Biochemist: What surface of the target does the binder cover?

Structural biologist: The target is an MPT63-like domain-containing protein from Mycobacterium. The binder, a nanobody, lies across a patch of aromatic and aliphatic side chains mixed with polar groups and exposed backbone. Every structure and every verdict on binding here comes from computation, not from measurement.

Biochemist: The target sequence is: MLATVAGAGCASVSDRPESSVIATTGIPVVTTAAPPTAQAEPLGATIQATIDSWAEGGQISGTAAYTVDNLRPITATNSYTEVTGTLYAVDVMVQAQTGVTTVHPWHFALRTANGTNLTPDLSAVDNGLPATDLPQGQKVSGPVAVDVPPGETIAEVVLTNGLGGTQLGRWIVG

The starting nanobody is: DVQLVESGGGLVQPGGSLRLSCAASESIAGIKYLAWYRQGPGEQRELVAVISDTGITAYADSVKGRFTISRDNAKNMVYLLMSNLRPEDTAVYYCNRNRNSPWGQGTQVTVSS

The predicted pose of the binder on its target:
């Protein structure tokens, strides 16, 4: 039994989407600008976005061109990765344009048709998208892998400004 | 398998600072990513910070600018320096190489006046 049968009046459980509430409540408001409209493009397209990150020397910011393509199932490349569903990968290329762009697999998520953002499994592939501070004019590429639960359908790849941060771009699967 | 043991938690007032430590049972030099997670009361475990074997970090938006993850491969240690702590940072903090690896007991951080 859901011991919360007295949960009649737990309106918050039914009124709030699982992922969107958590993402917004954890973010301090550091800018007065309206939230940027998340750019939506088909897989294979290029989206420009600015990433802010923190390093030992302080805040780093850079604008880059992001290309995401080739959503596919894969097999984990190491023996300690436990996959509970089906492991999927997308290919990511990042071309730094201005400033220094921190590239990190956790800036990407696979979003299910039900609206859940699935966080990448950083250990599933040995030669995945590297974590690096990418100088202006340079590029880097690699796959980003996500364990997708049984029965889930992937609708989008999402670029965020940090873990669970502002959504900066979307690539529609289809 | 490497074992990771968390320590350094405690009770702290809002605005305070605390440094968490994660001691590994064997070399971490070959571990590409090490991360801190946390689980607050009644909440799911969430990612807080990650550091790569070359020192590249990423942070949850809720902790950017306040928390610093670091690693010392020579000492087999991972650290989380937490500053300007808020009541919503109250959680059990865990260190792990990925969410599918065995979890340690964690270390409790309580931010309360």
């Amino acid at each position: 039994m859901l011991a919360t049968v007295a949960g009649a009046g737990c309106a918050s459980v039914s009124d709030r989407p699982e992922s969107s509430v958590i993402a917004t409540t954890g973010i301090p408001v550091v800018t007065t600008a309206a939230p940027p409209t998340a750019q939506a493009e088909p897989l294979g397209a290029t989206i420009q976005a600015t990433i802010d990150s923190w390093a030992e020397g302080g805040q780093i910011s850079g604008t880059a061109a992001y290309t995401v393509d080739n959503l596919r199932p894969i097999t984990a490349t190491n023996s300690y990765t436990e996959v509970t569903g089906t492991l999927y990968a997308v290919d990511v290329m990042v071309q730094a344009q201005t400033g220094v762009t921190t590239v990190h697999p956790w800036h990407f998520a696979l979003r299910t048709a039900n609206g859940t953002n699935l966080t990448p499994d950083l250990s599933a592939v040995d030669n995945g998208l590297p974590a690096t501070d990418l100088p202006q004019g340079q590029k880097v590429s690699g796959p980003v892998a996500v364990d997708v639960p049984p029965g889930e359908t992937i609708a989008e790849v999402v670029l965020t400004n940090g873990l669970g941060g502002t959504q900066l771009g979307r690539w529609i699967v289809g | 398998d490497v074992q990771l043991v968390e320590s350094g938690g405690g009770l702290v007032q809002p605005g305070g600072s605390l440094r968490l430590s994660c001691a590994a049972s064997e070399s971490i030099a070959g571990i590409k990513y090490l991360a801190w997670y946390r689980q607050g009361p009644g909440e799911q475990r969430e990612l807080v910070a990650v550091i790569s074997d070359t020192g590249i970090t990423a942070y949850a938006d809720s902790v950017k600018g306040r928390f610093t993850i670091s690693r010392d491969n020579a000492k087999n240690m991972v650290y989380l320096l937490m500053s300007n702590l808020r009541p919503e940072d109250t959680a059990v903090y865990y260190c792990n190489r990925n969410r599918n690896s065995p979890w340690g007991q964690g270390t409790q951080v309580t931010v309360s006046s």

Numbering runs sequentially along each chain, with no antibody scheme. How do the two meet?

Structural biologist: The binder's Y33, in CDR1, rests against target L122 and A131. In CDR2, V50 touches target H104 and W106, I56 touches A131 and T132, and Y59 lies against W54 while hydrogen bonding, backbone to backbone, with L163. CDR3 makes hydrogen bonds to target Y80, E82 and S123, and framework residues such as L47 and K64 also take part.

Biochemist: What does N100K, in CDR3, do?

Structural biologist: It is predicted to improve binding. N100 lies against target E82 and hydrogen bonds to its backbone, whereas K100 only grazes Y80, T81, E82 and S123. The binder shifts, and its N98 gains a hydrogen bond to target D121, while its L47 and R97 lose their packing against target T119 and Y80. Lysine may suit the acidic neighborhood, but no salt bridge appears, so the gain may come from the new seating. This becomes the best design so far.

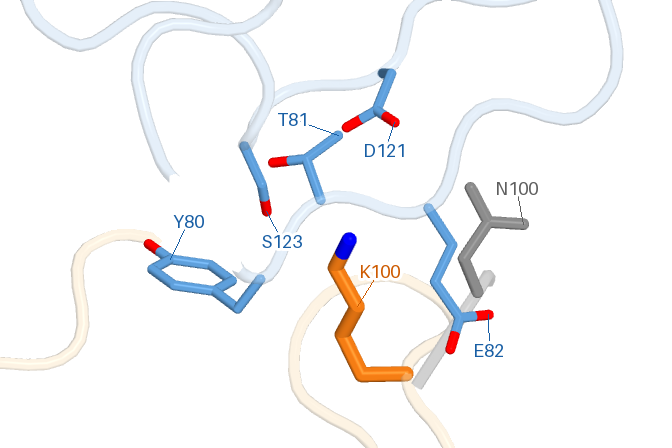
N100K is shown with the old side chain in gray, the new one in orange, and target Y80, T81, E82, D121 and S123 in blue. In every panel, a dashed line is a polar contact in that particular model; the text goes by what most predictions agree on, which may be fewer bonds.

Biochemist: With K100 in place, what about I56V in CDR2?

Structural biologist: That replacement is computed to be unfavorable. I56 spans target A131, T132 and D133. Valine, one carbon shorter, keeps A131 and T132 but no longer reaches D133, and the pose moves. The extra reach of isoleucine seems useful, and I56 stays.

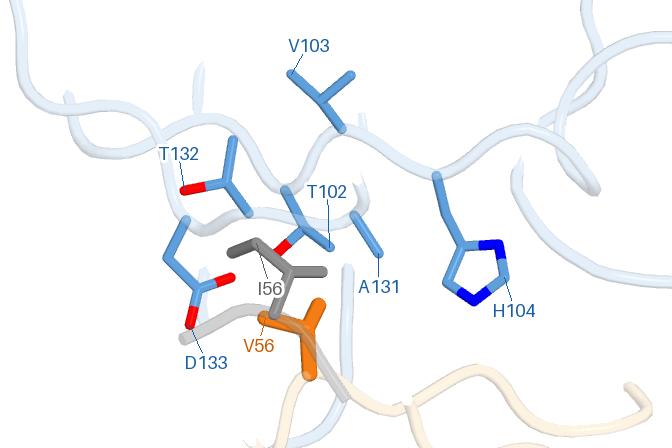
I56V is shown near target A131, T132 and D133.

Biochemist: And Y33L+R99L, in CDR1 and CDR3?

Structural biologist: The pair is predicted to destabilize the complex severely. In the best design so far, Y33 sits against target H104, L122 and A131, and R99 hydrogen bonds to target T119. The leucines remove both a flat ring and a hydrogen-bonding side chain, and the variant has no reliable placement on the target. This step cannot separate the two effects.

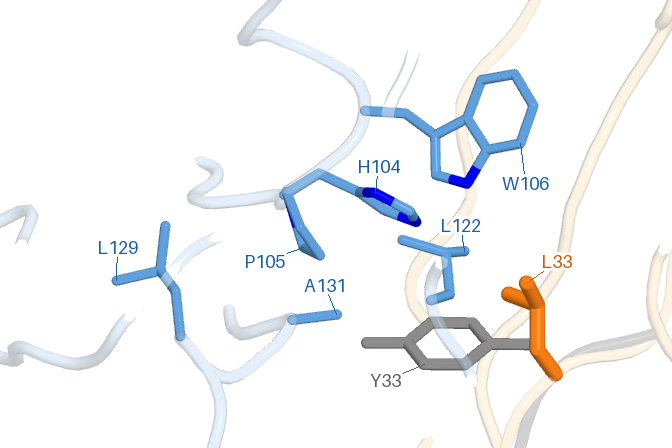
Y33L is overlaid on the earlier pose, among target H104, L122 and A131.

Biochemist: How does Y33F fare by itself?

Structural biologist: It is inferior by the score to the best design so far. Phenylalanine keeps the contacts with target H104, L122 and A131 and adds P105 as the binder shifts, so lost packing does not explain the result. Tyrosine's hydroxyl may suit these partly polar surroundings, though no hydrogen bond from it is evident. Y33 is retained.

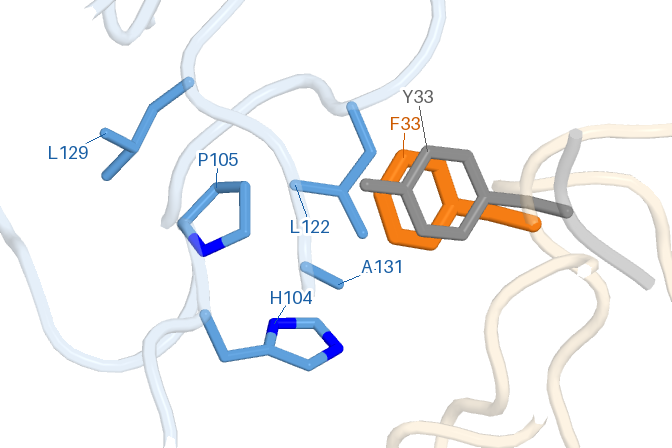
Y33F is shown with target H104, P105, L122 and A131.

Biochemist: What happens with A58W+K100W, in CDR2 and CDR3?

Structural biologist: Together they are predicted to impair binding greatly. A58 is tucked against target H104, and K100 brushes the stretch from Y80 to E82, along with S123. With both tryptophans, no credible pose emerges. An indole might crowd H104 or suit the polar rim poorly, and either could be responsible.

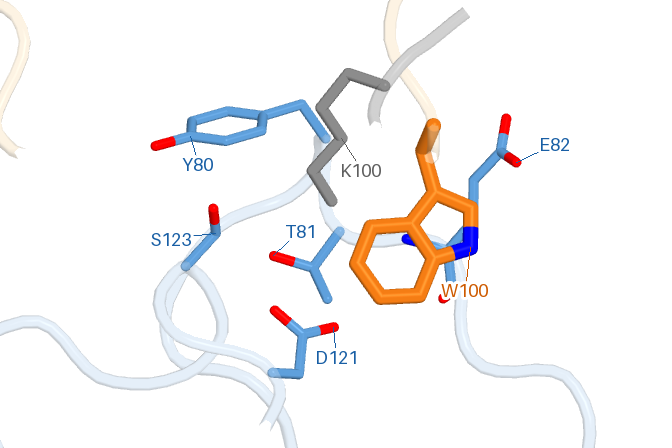
K100W is overlaid on the earlier pose, beside target Y80, T81, E82 and S123.

Biochemist: What about K32A, in CDR1?

Structural biologist: It is computed to be unfavorable. K32 only just meets target D126, and alanine has no persistent contact at all. The pose changes, and the binder's R99 loses its hydrogen bond to target T119. A positive charge near an aspartate may help orient the binder even without close contact, so K32 remains.

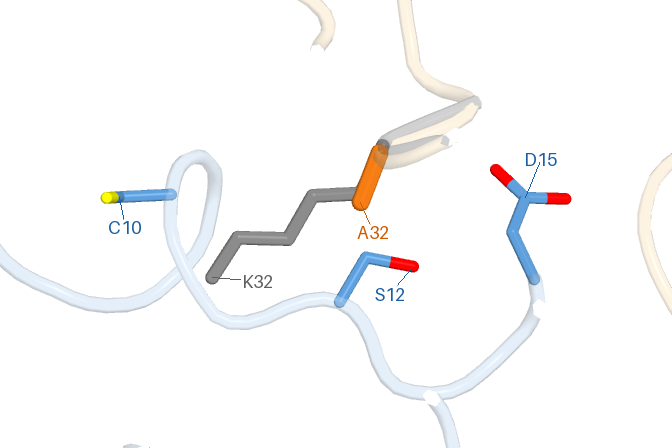
K32A is shown with the old binder laid onto the new pose, near target C10, S12 and D15.

Biochemist: And Y33W+S52R, where the second replacement is in CDR2?

Structural biologist: This variant is far inferior by the score. Y33 lies against target H104, L122 and A131, and the binder's S52 skims that same A131. The variant cannot be placed with confidence. Enlarging two side chains around one target residue could overfill the space, although neither replacement is isolated.

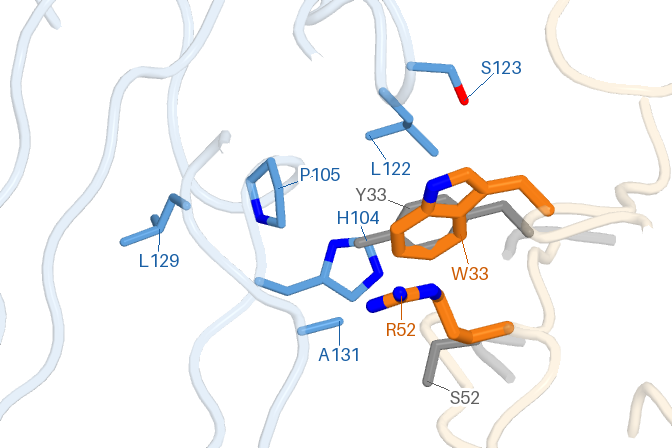
Y33W+S52R is shown with target H104, L122 and A131.

Biochemist: How does I56S+R99I come out?

Structural biologist: It is predicted to destabilize the complex strongly, leaving no dependable pose. Serine lacks the hydrocarbon that I56 lays along target A131 to D133, and isoleucine cannot reproduce R99's hydrogen bond to T119. The serine is a plausible culprit given the valine result, but the blame may be shared.

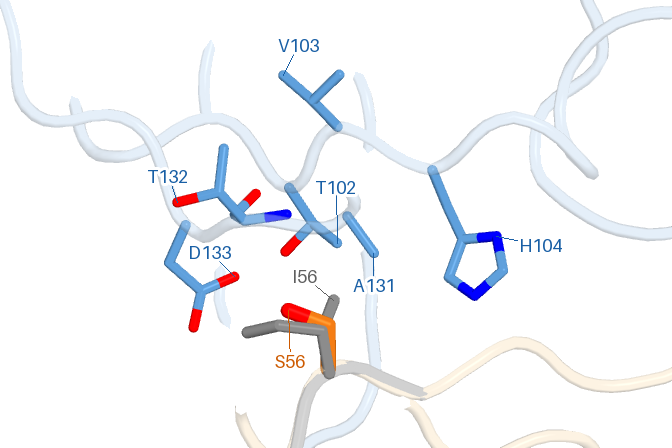
I56S is overlaid on the earlier pose, next to target A131, T132 and D133.

Biochemist: What does Y33N do alone?

Structural biologist: It is computed to be highly unfavorable. Asparagine is too short and polar to replace a ring set against target H104, L122 and A131, and the binder finds no convincing position. Since phenylalanine still docks, I infer that the ring supplies most of what this site needs, and that polarity alone is no substitute.

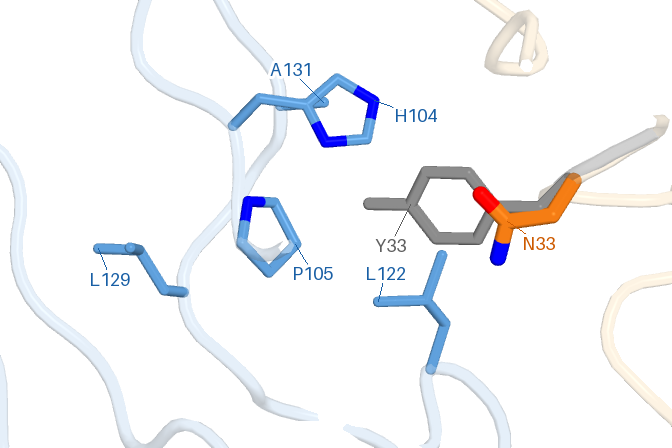
Y33N is overlaid on the earlier pose, with target H104, L122 and A131.

Biochemist: And I56R?

Structural biologist: That is predicted to impair binding severely. Isoleucine's packing along target A131, T132 and D133 gives way to an uncertain pose. One might expect arginine to pair with D133, but a nearby opposite charge guarantees nothing. Taken with valine, this suggests a site that prefers a branched, nonpolar side chain of isoleucine's size.

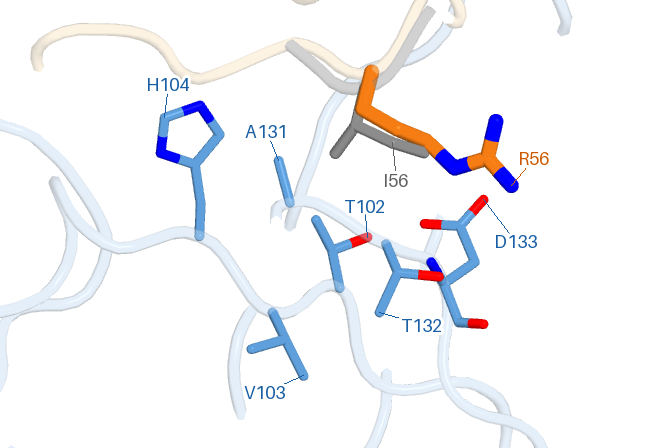
I56R is shown beside target A131, T132 and D133.

Biochemist: What about Y59T, also in CDR2?

Structural biologist: It is inferior by the score. Y59 has the backbone hydrogen bond to target L163, while T59 loses it and only brushes W106, G162 and L163. The binder moves, and its R99 lets go of target T119. A side chain can evidently influence a backbone bond, perhaps by setting how the chain lies. Y59 stays.

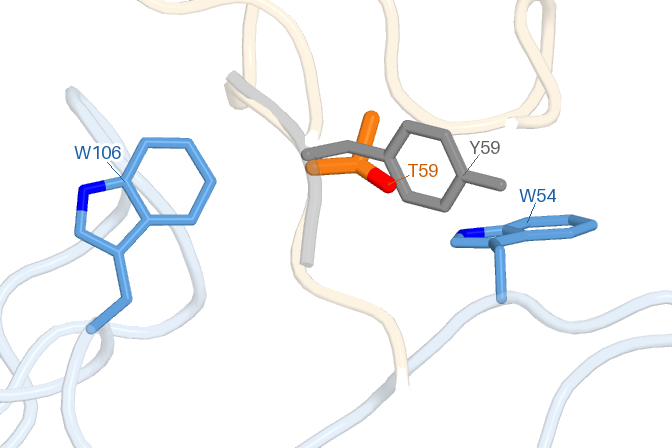
Y59T is shown with target W54 and W106.

Biochemist: What is the outcome for S52Q+A58G?

Structural biologist: The combination is computed to be very unfavorable, and no trustworthy pose results. Glutamine adds length where the binder's S52 just reaches target A131. Glycine removes the methyl group that A58 rests on target H104, and may loosen CDR2. Crowding, lost packing or both could account for it.

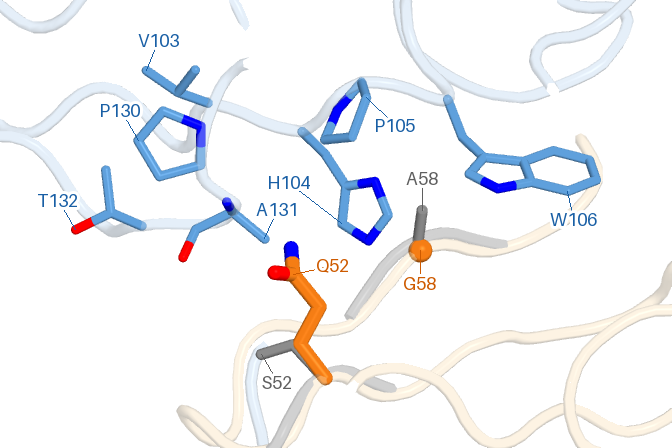
S52Q+A58G is overlaid on the earlier pose, near target H104, W106 and A131.

Biochemist: And S52D+Y59N?

Structural biologist: A large destabilization of the complex is predicted. Aspartate puts a charge where serine skims the nonpolar target A131, and asparagine replaces the tyrosine whose backbone bonds to L163. The variant's position is unresolved. All the S52 replacements so far come with a second change, so none proves that serine is required.

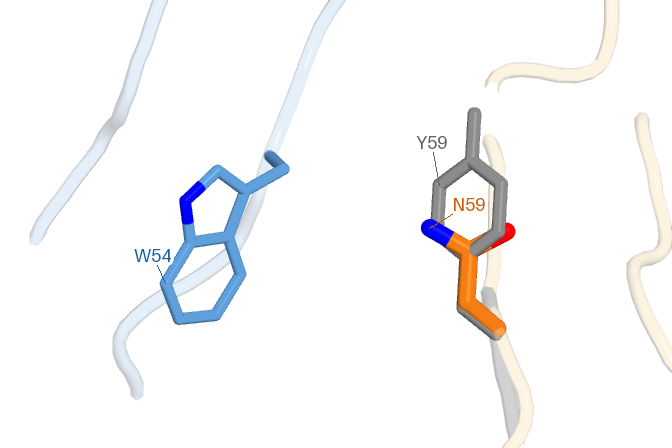
Y59N is overlaid on the earlier pose, beside target W54.

Biochemist: How about Y33R+V50L, in CDR1 and CDR2?

Structural biologist: It is much inferior by the score. Y33 ordinarily meets target H104, L122 and A131, and V50 meets W106, but the variant has no reliable pose. Arginine brings charge to a largely nonpolar site, and leucine may crowd W106. Losing the ring could be enough, so this says little about L50 itself.

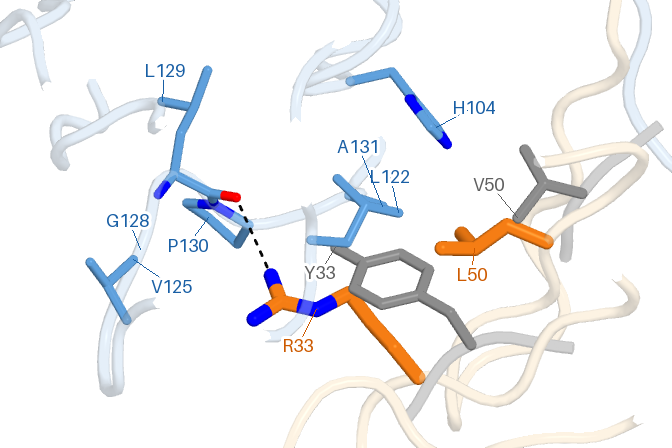
Y33R+V50L is shown with target H104, L122 and A131.

Biochemist: What does Y59L do?

Structural biologist: It is predicted to impair binding. Leucine preserves the backbone hydrogen bond to target L163, yet the pose shifts and the binder's R99 again loses target T119. That backbone bond is therefore not the whole story. Neither threonine nor leucine matches tyrosine, perhaps because its ring can lie against target W54, as it does in the starting complex. Y59 is kept.

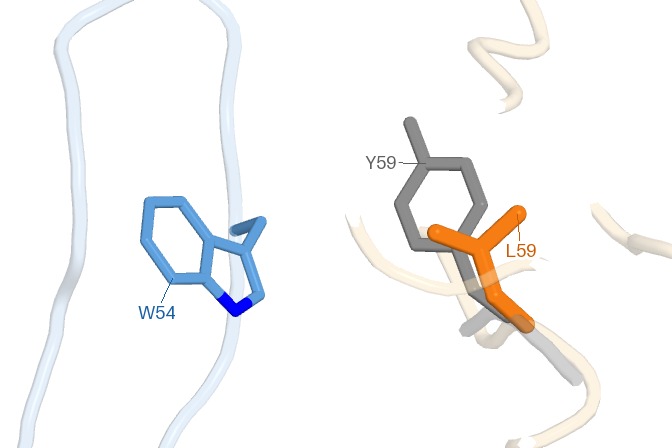
Y59L is shown next to target W54.

Biochemist: And A58L+R99N?

Structural biologist: This pair is predicted to stabilize the complex, and becomes the best design so far. A58 touches only target H104, whereas L58 reaches H104, W106, H107, G162 and L163 as the binder shifts. N99 gives up arginine's hydrogen bond to target T119 and has no lasting contact. Leucine probably fills space that alanine leaves empty, with less bulk than tryptophan, but the replacements arrive together and neither can take sole credit.

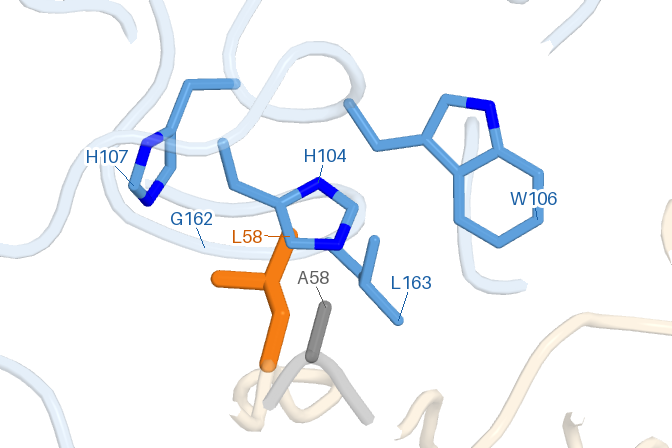
A58L is shown among target H104, W106, H107, G162 and L163.

Biochemist: Which design comes out best overall?

Structural biologist: The one carrying A58L+R99N+N100K. It is far superior by the score to the start, although its predicted interface is only moderately confident.

Its sequence is: DVQLVESGGGLVQPGGSLRLSCAASESIAGIKYLAWYRQGPGEQRELVAVISDTGITLYADSVKGRFTISRDNAKNMVYLLMSNLRPEDTAVYYCNRNNKSPWGQGTQVTVSS

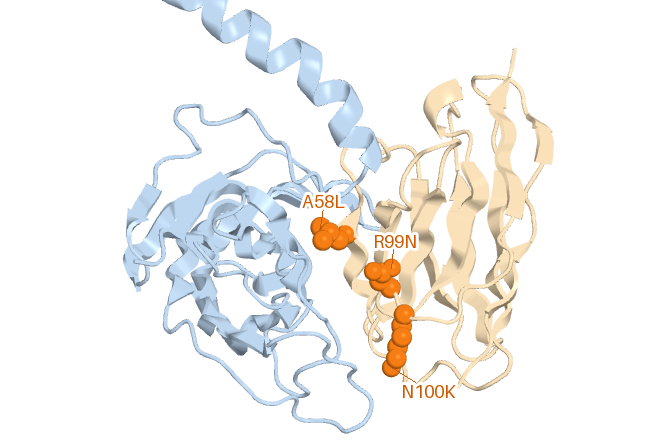
The whole final complex is shown with the target in pale blue, the binder in pale orange, and the side chains from A58L+R99N+N100K as orange spheres.

Biochemist: So what does this target want from a binder?

Structural biologist: The predictions favor nonpolar packing around target H104 and the short helix containing W106, supplied by the binder's L47, V50 and a medium-sized aliphatic residue, L58. They favor tyrosine at binder position 33, against target H104, L122 and A131, and isoleucine at 56, along A131 to D133. Tyrosine is also preferred at 59, beside target W54 and bonded to the backbone of L163.

Hydrogen bonds surround that core, from binder T57 and K64 to the target backbone at W54 and N161, and from N98 to D121, S123 and the backbone of L122. Lysine is favored at binder positions 32 and 100 despite little direct contact, while the bond from R99 to target T119 appears dispensable when L58 is present.

The predictions argue against giving up either tyrosine, and against shortening or charging position 56. Larger or charged residues at binder position 52 and tryptophan or glycine at 58 also look risky, though that evidence comes only from paired replacements.